# Mutating a nanobody against a RelE/StbE family toxin

The target is a type II toxin-antitoxin system mRNA interferase toxin of the RelE/StbE family, from Candidatus Uhrbacteria.

Target sequence: MDIVYQPMFLRRLKALTPTVQATVIAKVLLFADLKNHQTLGVHKLHGRLKDRYGFSVTPSIRIVFCYTTTKPREAHLLTVGPHDVYDT

Starting nanobody, numbered sequentially along its chain: QVQLQESGGGLVQAGGSLRLSCAASGTISSDLSVGWYRQAPGKEREFVATILGEDIIIYADSVKGRFTISRDNAKNTVYLQMNSLKPEDTAVYYCAVSSHGSIFSRRRVDYWGQGTQVTVSS

Structure prediction before any mutation:
């Protein structure tokens, strides 16, 4: 599955430590293969984040993404950071 | 419009090294995704490495630890240092630029180079 990032995702990724950045990148590579989505814990979000999805990179760091309506479908990485990224 | 020209390919023995260069004819801003793909005979073009913006680097698992991508914005040039080369690295190597934040999507590449042949003999 093709992966595209939003500018906010890149900015927040750059703000993480190099060790956490490497972990995020490794998880994004796994995420690109749909077979890994269940193991990564990919799930739909609710409330103001409806139509969006998330998964954990570390116990404290999560990614929020959406799917596109294009064909073939792409995943757009929206943001990454502490669990409170869901509260905004 | 950006035009890309790869150079530095050639024949090398297994365990050897090559450095590929990709010169651009137009400005490649630091917010573009720039990377390398390769295509072996009878196979689809596959992702090798990319730079996101200035300093976020992603490698395919098959080349991680052996290949290093770098960028010289002043020279408008992207490099791929390839060490510990294996026969399975034999391919045509393509430089690629994406203006829309693509990580490793072939369909999101805006500009392709013409390719440079790398051949690794056993």
């Amino acid at each position: 599955m093709d992966i595209v990032y939003q500018p906010m995702f890149l900015r927040r990724l750059k703000a993480l430590t190099p060790t956490v950045q490497a972990t995020v990148i490794a998880k994004v590579l796994l995420f690109a293969d749909l077979k890994n989505h269940q193991t990564l814990g990919v799930h739909k979000l609710h409330g103001r984040l409806k139509d969006r999805y998330g998964f954990s990179v570390t116990p404290s760091i999560r990614i929020v993404f959406c799917y596109t309506t294009t064909k073939p479908r792409e995943a757009h990485l929206l943001t990454v950071g502490p669990h409170d990224v869901y509260d905004t | 419009q950006v035009q890309l020209q790869e150079s530095g390919g050639g024949l090398v023995q297994a365990g050897g090294s090559l450095r590929l260069s990709c010169a651009a004819s137009g400005t490649i801003s630091s917010d573009l995704s720039v990377g390398w793909y390769r295509q072996a005979p009878g196979k689809e073009r596959e992702f090798v490495a990319t730079i996101l913006g200035e300093d976020i680097i992603i490698y395919a698992d098959s080349v991680k630890g052996r290949f290093t991508i770098s960028r010289d914005n002043a020279k408008n040039t992207v490099y791929l240092q390839m060490n510990s080369l294996k026969p399975e690295d034999t391919a045509v190597y393509y430089c690629a630029v994406s203006s829309h934040g693509s990580i490793f999507s072939r369909r999101r590449v805006d500009y392709w180079g013409q390719g440079t042949q790398v051949t690794v003999s056993s």

Every structure and binding outcome here is a prediction drawn from a modelled interface, not a measurement.

## Step 1: L52W+I56V

The CDR2 pair L52W+I56V is expected to reduce affinity. In the starting binder, L52 rests against target Y5, and I56 against the target's helical L13 and K14. The variant cannot be placed reliably. Tryptophan may crowd its site, or valine may fall short, but the effects cannot be separated. The start remains the running best.

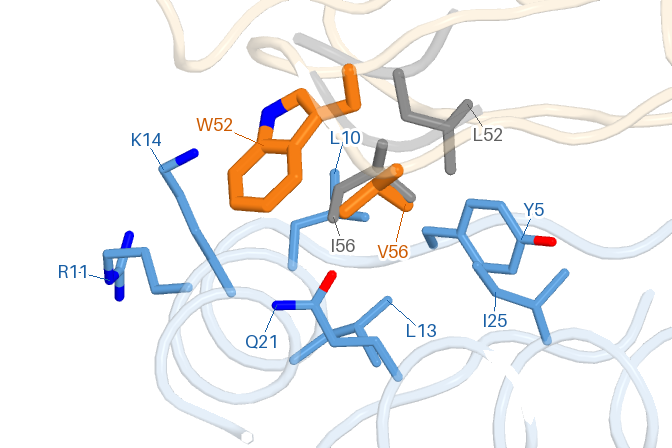
L52W+I56V near target Y5, L10, L13 and K14, with old side chains gray, new ones orange and target residues blue. These views use one predicted model apiece and draw its polar contacts as dashes; the text goes by what most predictions agree on, which may be fewer bonds.

## Step 2: E54R+D55N

With E54R+D55N, the modelled interaction gets weaker, and the pair is dropped. Both original CDR2 residues are acidic and graze target K14. The variant's binding position is uncertain, but removing two negative charges and adding a positive one beside a lysine is plausibly unfavorable.

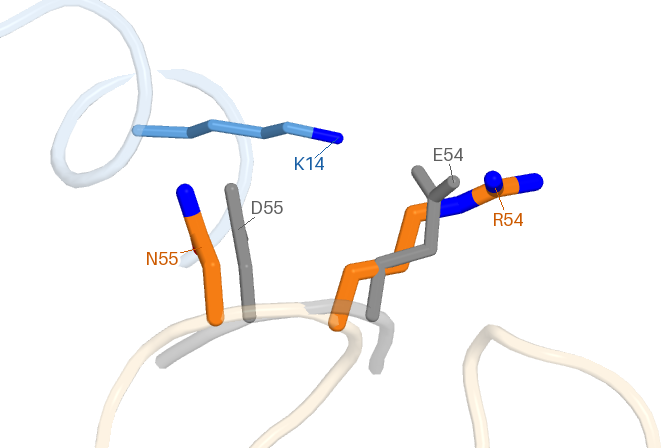
E54R+D55N beside target K14.

## Step 3: R108D

R108D, in CDR3, is expected to give a weaker binder and is not kept. The arginine lies against target V4 and forms a salt bridge with target E74. No dependable arrangement emerges for the variant, though aspartate would presumably turn that attraction into repulsion.

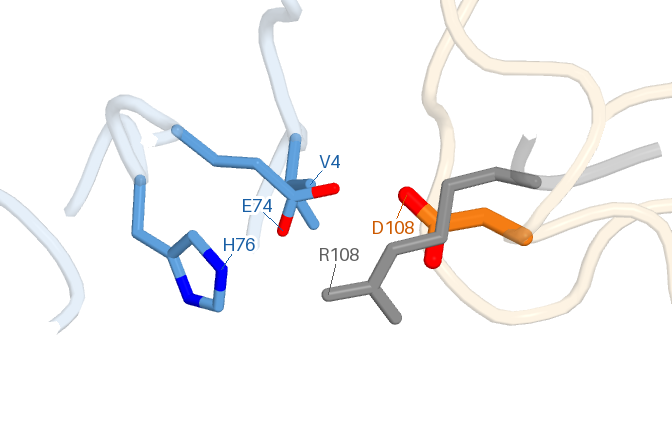
R108D with target V4, E74 and H76.

## Step 4: D31R+S102N

The modelled interaction weakens with D31R+S102N, so neither mutation stays. Binder D31, in CDR1, has no consistent target contact, while S102, in CDR3, only brushes target I3 and V4. These sparse contacts do not explain the loss, and the variant yields no trustworthy complex.

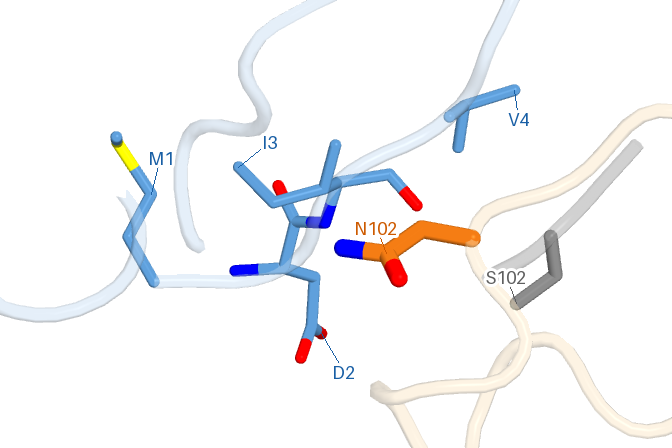
S102N near target M1, D2, I3 and V4, with the variant laid onto the earlier design's pose.

## Step 5: S105G

S105G leaves predicted affinity about the same and is not adopted. This CDR3 serine sits against target D2, whereas glycine only skims D2 and I3. The serine side chain apparently contributes little at this stage.

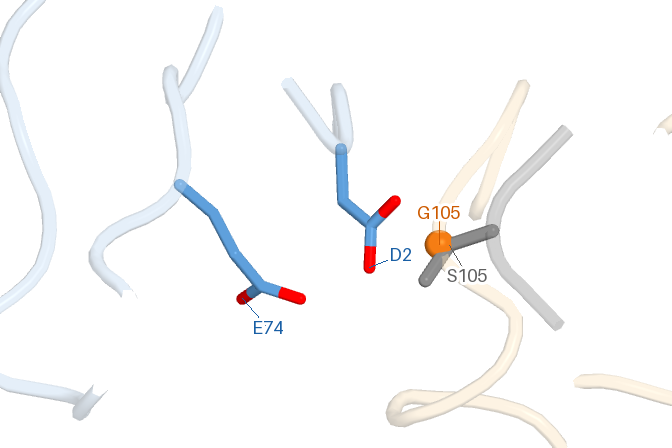
S105G near target D2 and E74.

## Step 6: I58V

After I58V in CDR2, the modelled interaction is essentially unchanged. Valine, like isoleucine, reaches the target's helical I25 and L29, so this hydrophobic patch seems to tolerate a shorter side chain with the same branching. The running best keeps I58.

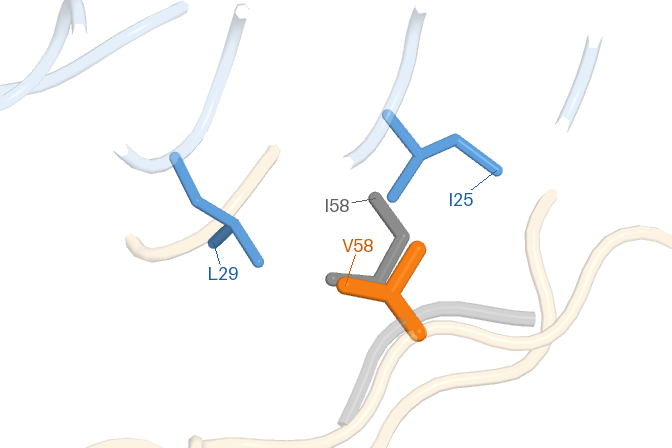
I58V facing target I25 and L29.

## Step 7: D55G+G101Q

D55G+G101Q is expected to enhance affinity and becomes the running best. In CDR3, Q101 keeps glycine's backbone hydrogen bond to target Y5 and adds packing against Y5 and L10. In CDR2, G55 gives up a faint contact with target K14, while neighboring E54 settles against target L10, R11 and K14. Binder R108 loses its contact with target V4.

Glutamine may fill empty space, and glycine may let CDR2 fit the helix more closely, but neither mutation can be credited alone.

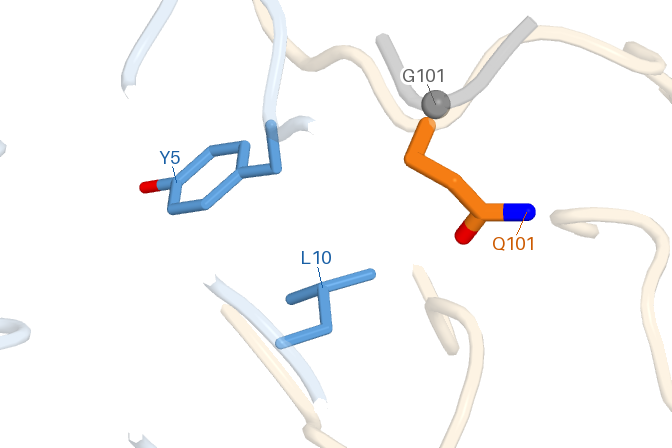
G101Q with target Y5 and L10.

## Step 8: L52D

The L52D variant is expected to be a much weaker binder and is discarded. In the running best, L52 nestles against target Y5 and L10. With aspartate, no clear binding mode is found. A likely cost is trading hydrophobic packing for a charge that must shed water to enter a largely nonpolar site.

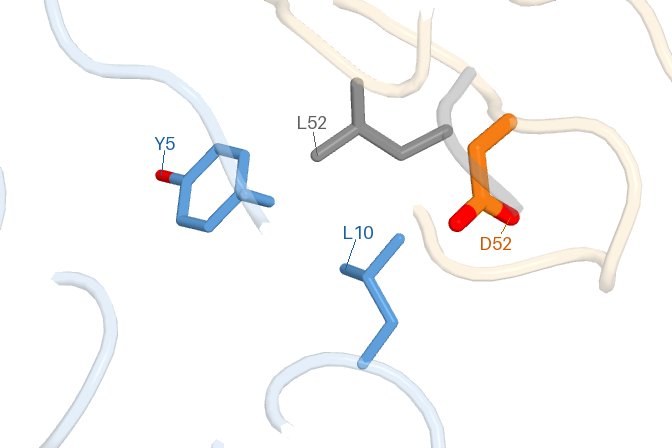
L52D beside target Y5 and L10.

## Step 9: I56L

I56L is expected to reduce affinity sharply, so isoleucine stays. Binder I56 fits against target L10, L13 and K14, while the leucine variant has no reliable placement. The two side chains match in size and are both hydrophobic, which suggests that this site is sensitive to where the chain branches.

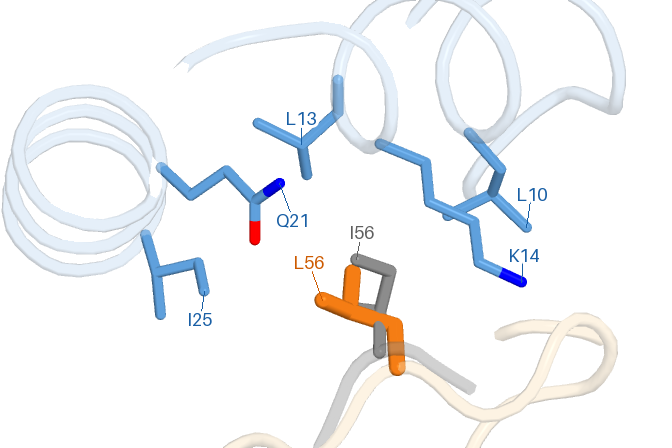
I56L among target L10, L13, K14, Q21 and I25.

## Step 10: G53L+S105D

Predicted binding holds roughly steady with G53L+S105D, and the pair is not carried forward. Binder G53 only grazes target L10, whereas L53 leans on target P7. Binder I58 also gains contact with target Y5.

In CDR3, D105 still touches target D2 but loses serine's hydrogen bond to target E74 and brings negative charge near both acids. Binder R107 loses its salt bridge to E74 and its hydrogen bond to the target's P72 backbone. Gains and losses may cancel.

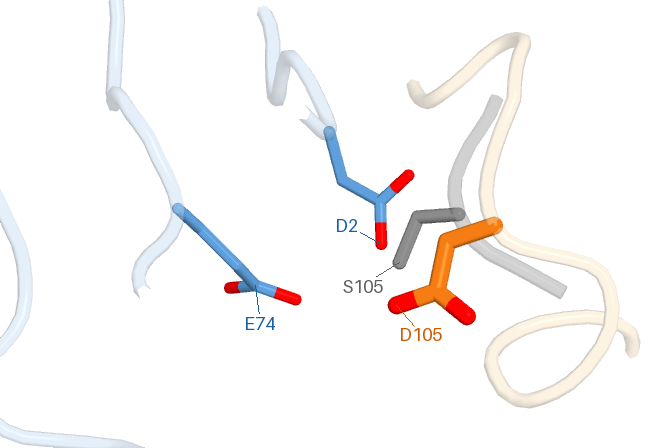
S105D near target D2 and E74.

## Step 11: Q101W

Q101W makes the modelled interaction weaker, and glutamine is retained. Tryptophan preserves the backbone hydrogen bond to target Y5 and the contact with L10, but exchanges packing on Y5 for P7. A slender, flexible side chain may fit alongside the tyrosine better than a bulky ring.

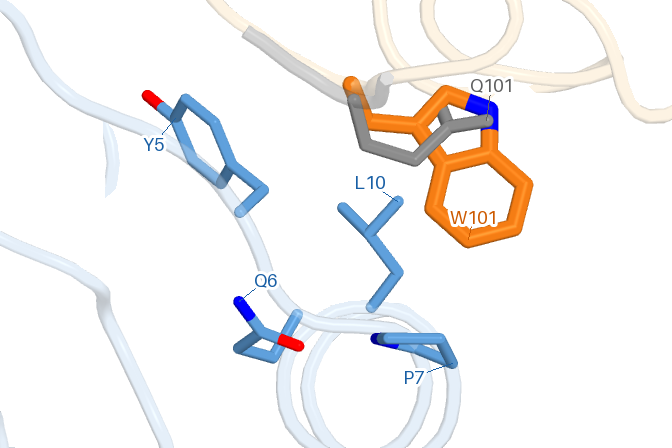
Q101W with target Y5, Q6, P7 and L10.

## Step 12: G53R

With G53R, the nanobody is expected to be a stronger binder, making it the running best. Where glycine brushed target L10, arginine makes only light contact with P7 and L10. Elsewhere, binder I103 gains packing against target I3. The benefit may be indirect, since the arginine's own contacts hardly explain it.

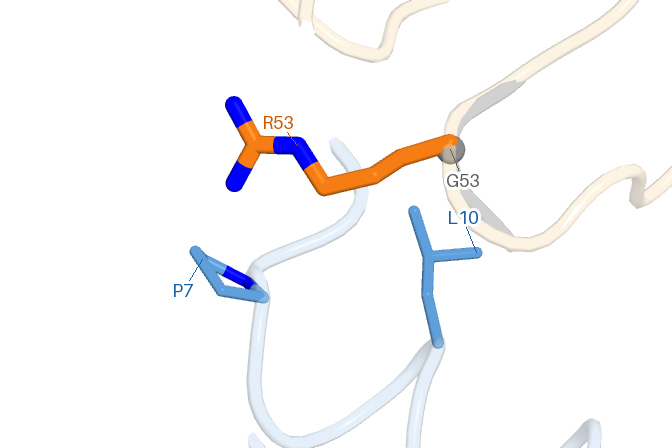
G53R near target P7 and L10.

## Step 13: F104L

F104L, in CDR3, is expected to reduce affinity and is set aside. Phenylalanine spans target D2, L29 and A32, but leucine keeps only D2, and binder I103 loses its packing against target I3. The smaller side chain seems unable to reach the hydrophobic helix surface.

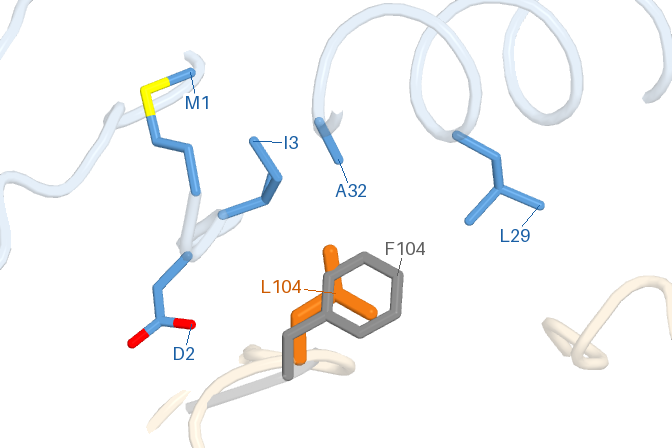
F104L among target M1, D2, I3, L29 and A32.

## Step 14: H100T

The modelled interaction gets stronger with H100T, which joins the running best. This CDR3 histidine has no lasting target contact, whereas threonine sits against V4 on the target's strand. Binder F104 loses contact with target D2. Threonine's compact, branched shape favors extended backbones and plausibly suits a position beside a strand.

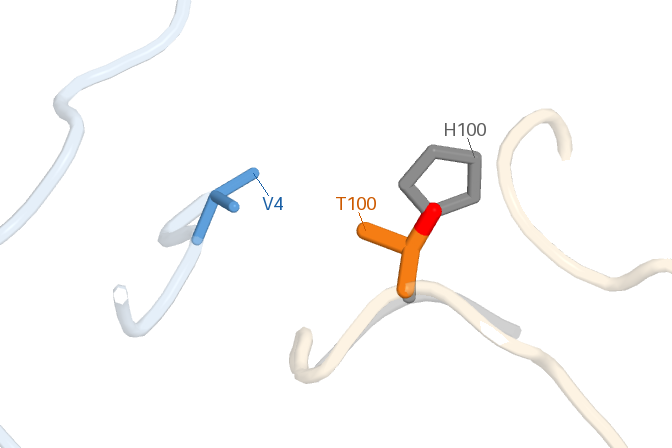
H100T beside target V4.

## Step 15: S99R

S99R makes no appreciable difference to predicted affinity, and serine stays. Neither side chain steadily engages the target from this CDR3 position, which probably explains why added bulk and charge matter so little.

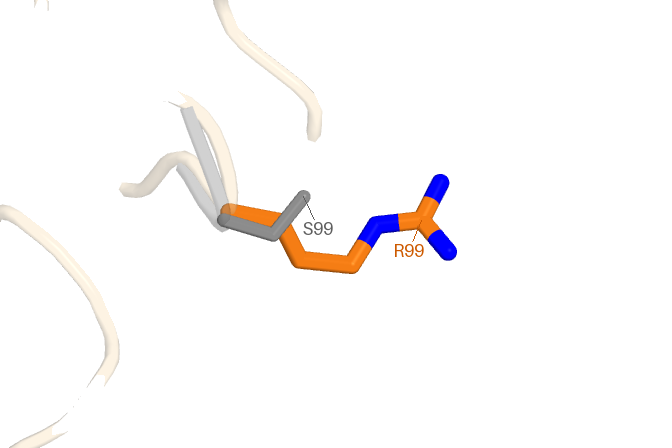
S99R, with no target residue close enough to be drawn.

## Step 16: R108D

R108D, now made on the updated running best, is again expected to reduce affinity and is rejected. This time the model shows the salt bridge to target E74 replaced by two neighboring negative charges, supporting the inference from step 3. Binder F104 gains contacts with target D2 and I3, evidently without compensating.

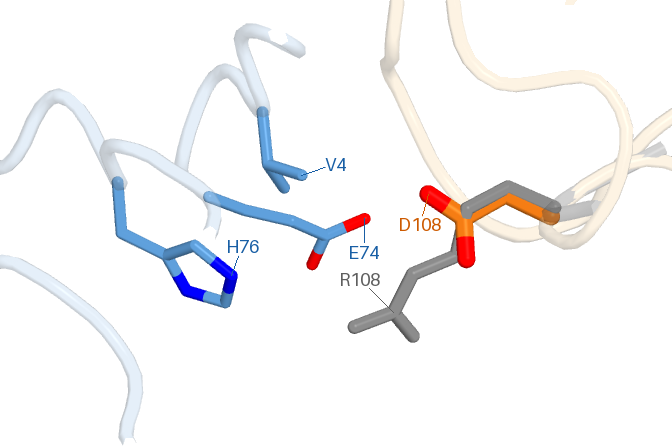
R108D near target V4, E74 and H76.

## Step 17: F104M

A weaker binder is expected from F104M, so phenylalanine remains. Methionine holds target A32 but loses L29, although binder I58 picks up that residue. Binder I103 again loses packing against target I3, and binder R53 approaches the like-charged target R11. Together with F104L, this suggests that hydrophobicity alone cannot replace the aromatic ring.

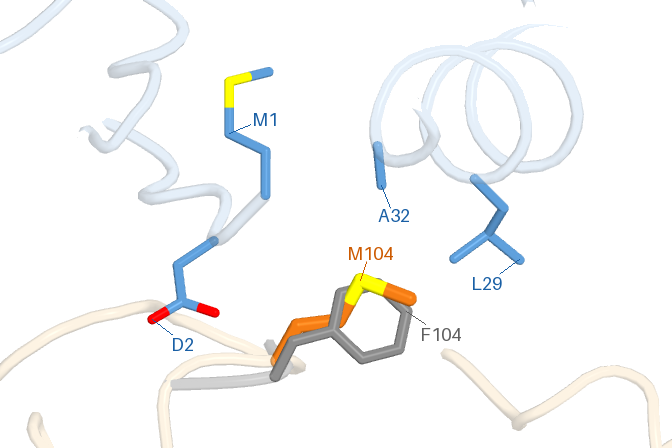
F104M with target M1, D2, L29 and A32.

## Step 18: I58L

With I58L, the modelled interaction gets far weaker, and the running best stands. Leucine keeps isoleucine's contact with target I25 and adds target Y5, so the contacts do not explain the drop. Since valine was tolerated on the starting design, branching at the beta carbon may be what matters.

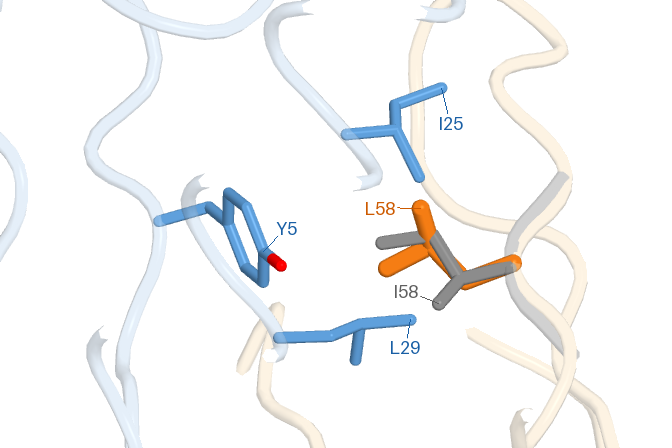
I58L facing target Y5, I25 and L29.

## The final design and what the target wants

The overall best design carries G53R+D55G+H100T+G101Q and is expected to be a far stronger binder than the start. Its interface is predicted with confidence.

Final sequence: QVQLQESGGGLVQAGGSLRLSCAASGTISSDLSVGWYRQAPGKEREFVATILREGIIIYADSVKGRFTISRDNAKNTVYLQMNSLKPEDTAVYYCAVSSTQSIFSRRRVDYWGQGTQVTVSS

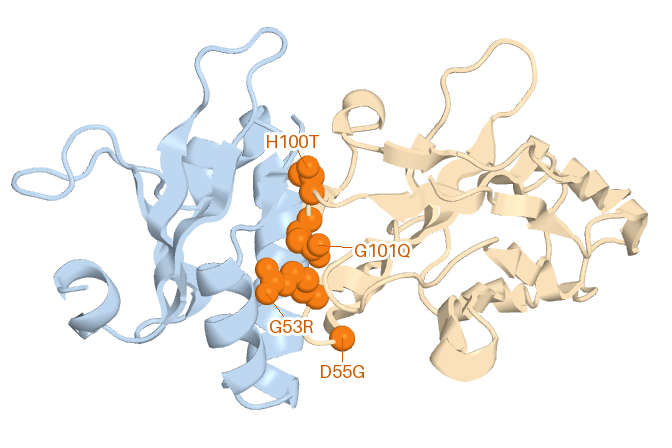
The whole final complex, with the target pale blue, the binder pale orange and side chains that differ from the start as orange spheres.

The predictions favor a CDR3 that pairs with the target's strand, through backbone hydrogen bonds from binder Q101 to Y5 and from binder I103 to I3. Compact T100 and S102 cover target V4, slender Q101 lies against target Y5 and L10, and aromatic F104 reaches target L29 and A32. The target's acidic loops suit positive and neutral polar partners: binder R107 bridges to D2 and E74, R108 bridges to E74, and S105 hydrogen-bonds to D2.

In CDR2, the predictions favor closely fitted hydrophobic side chains: leucine at 52 against target Y5 and L10, isoleucine at 56 against target L10, L13 and K14, and a beta-branched residue at 58 against target I25. Binder E54 lies along target L10, R11 and K14, flanked by R53 and G55, whose structural roles are less clear.

They disfavor aspartate at binder positions 52 and 108, leucine at 56 or 58, tryptophan at 101, and loss of the ring at 104.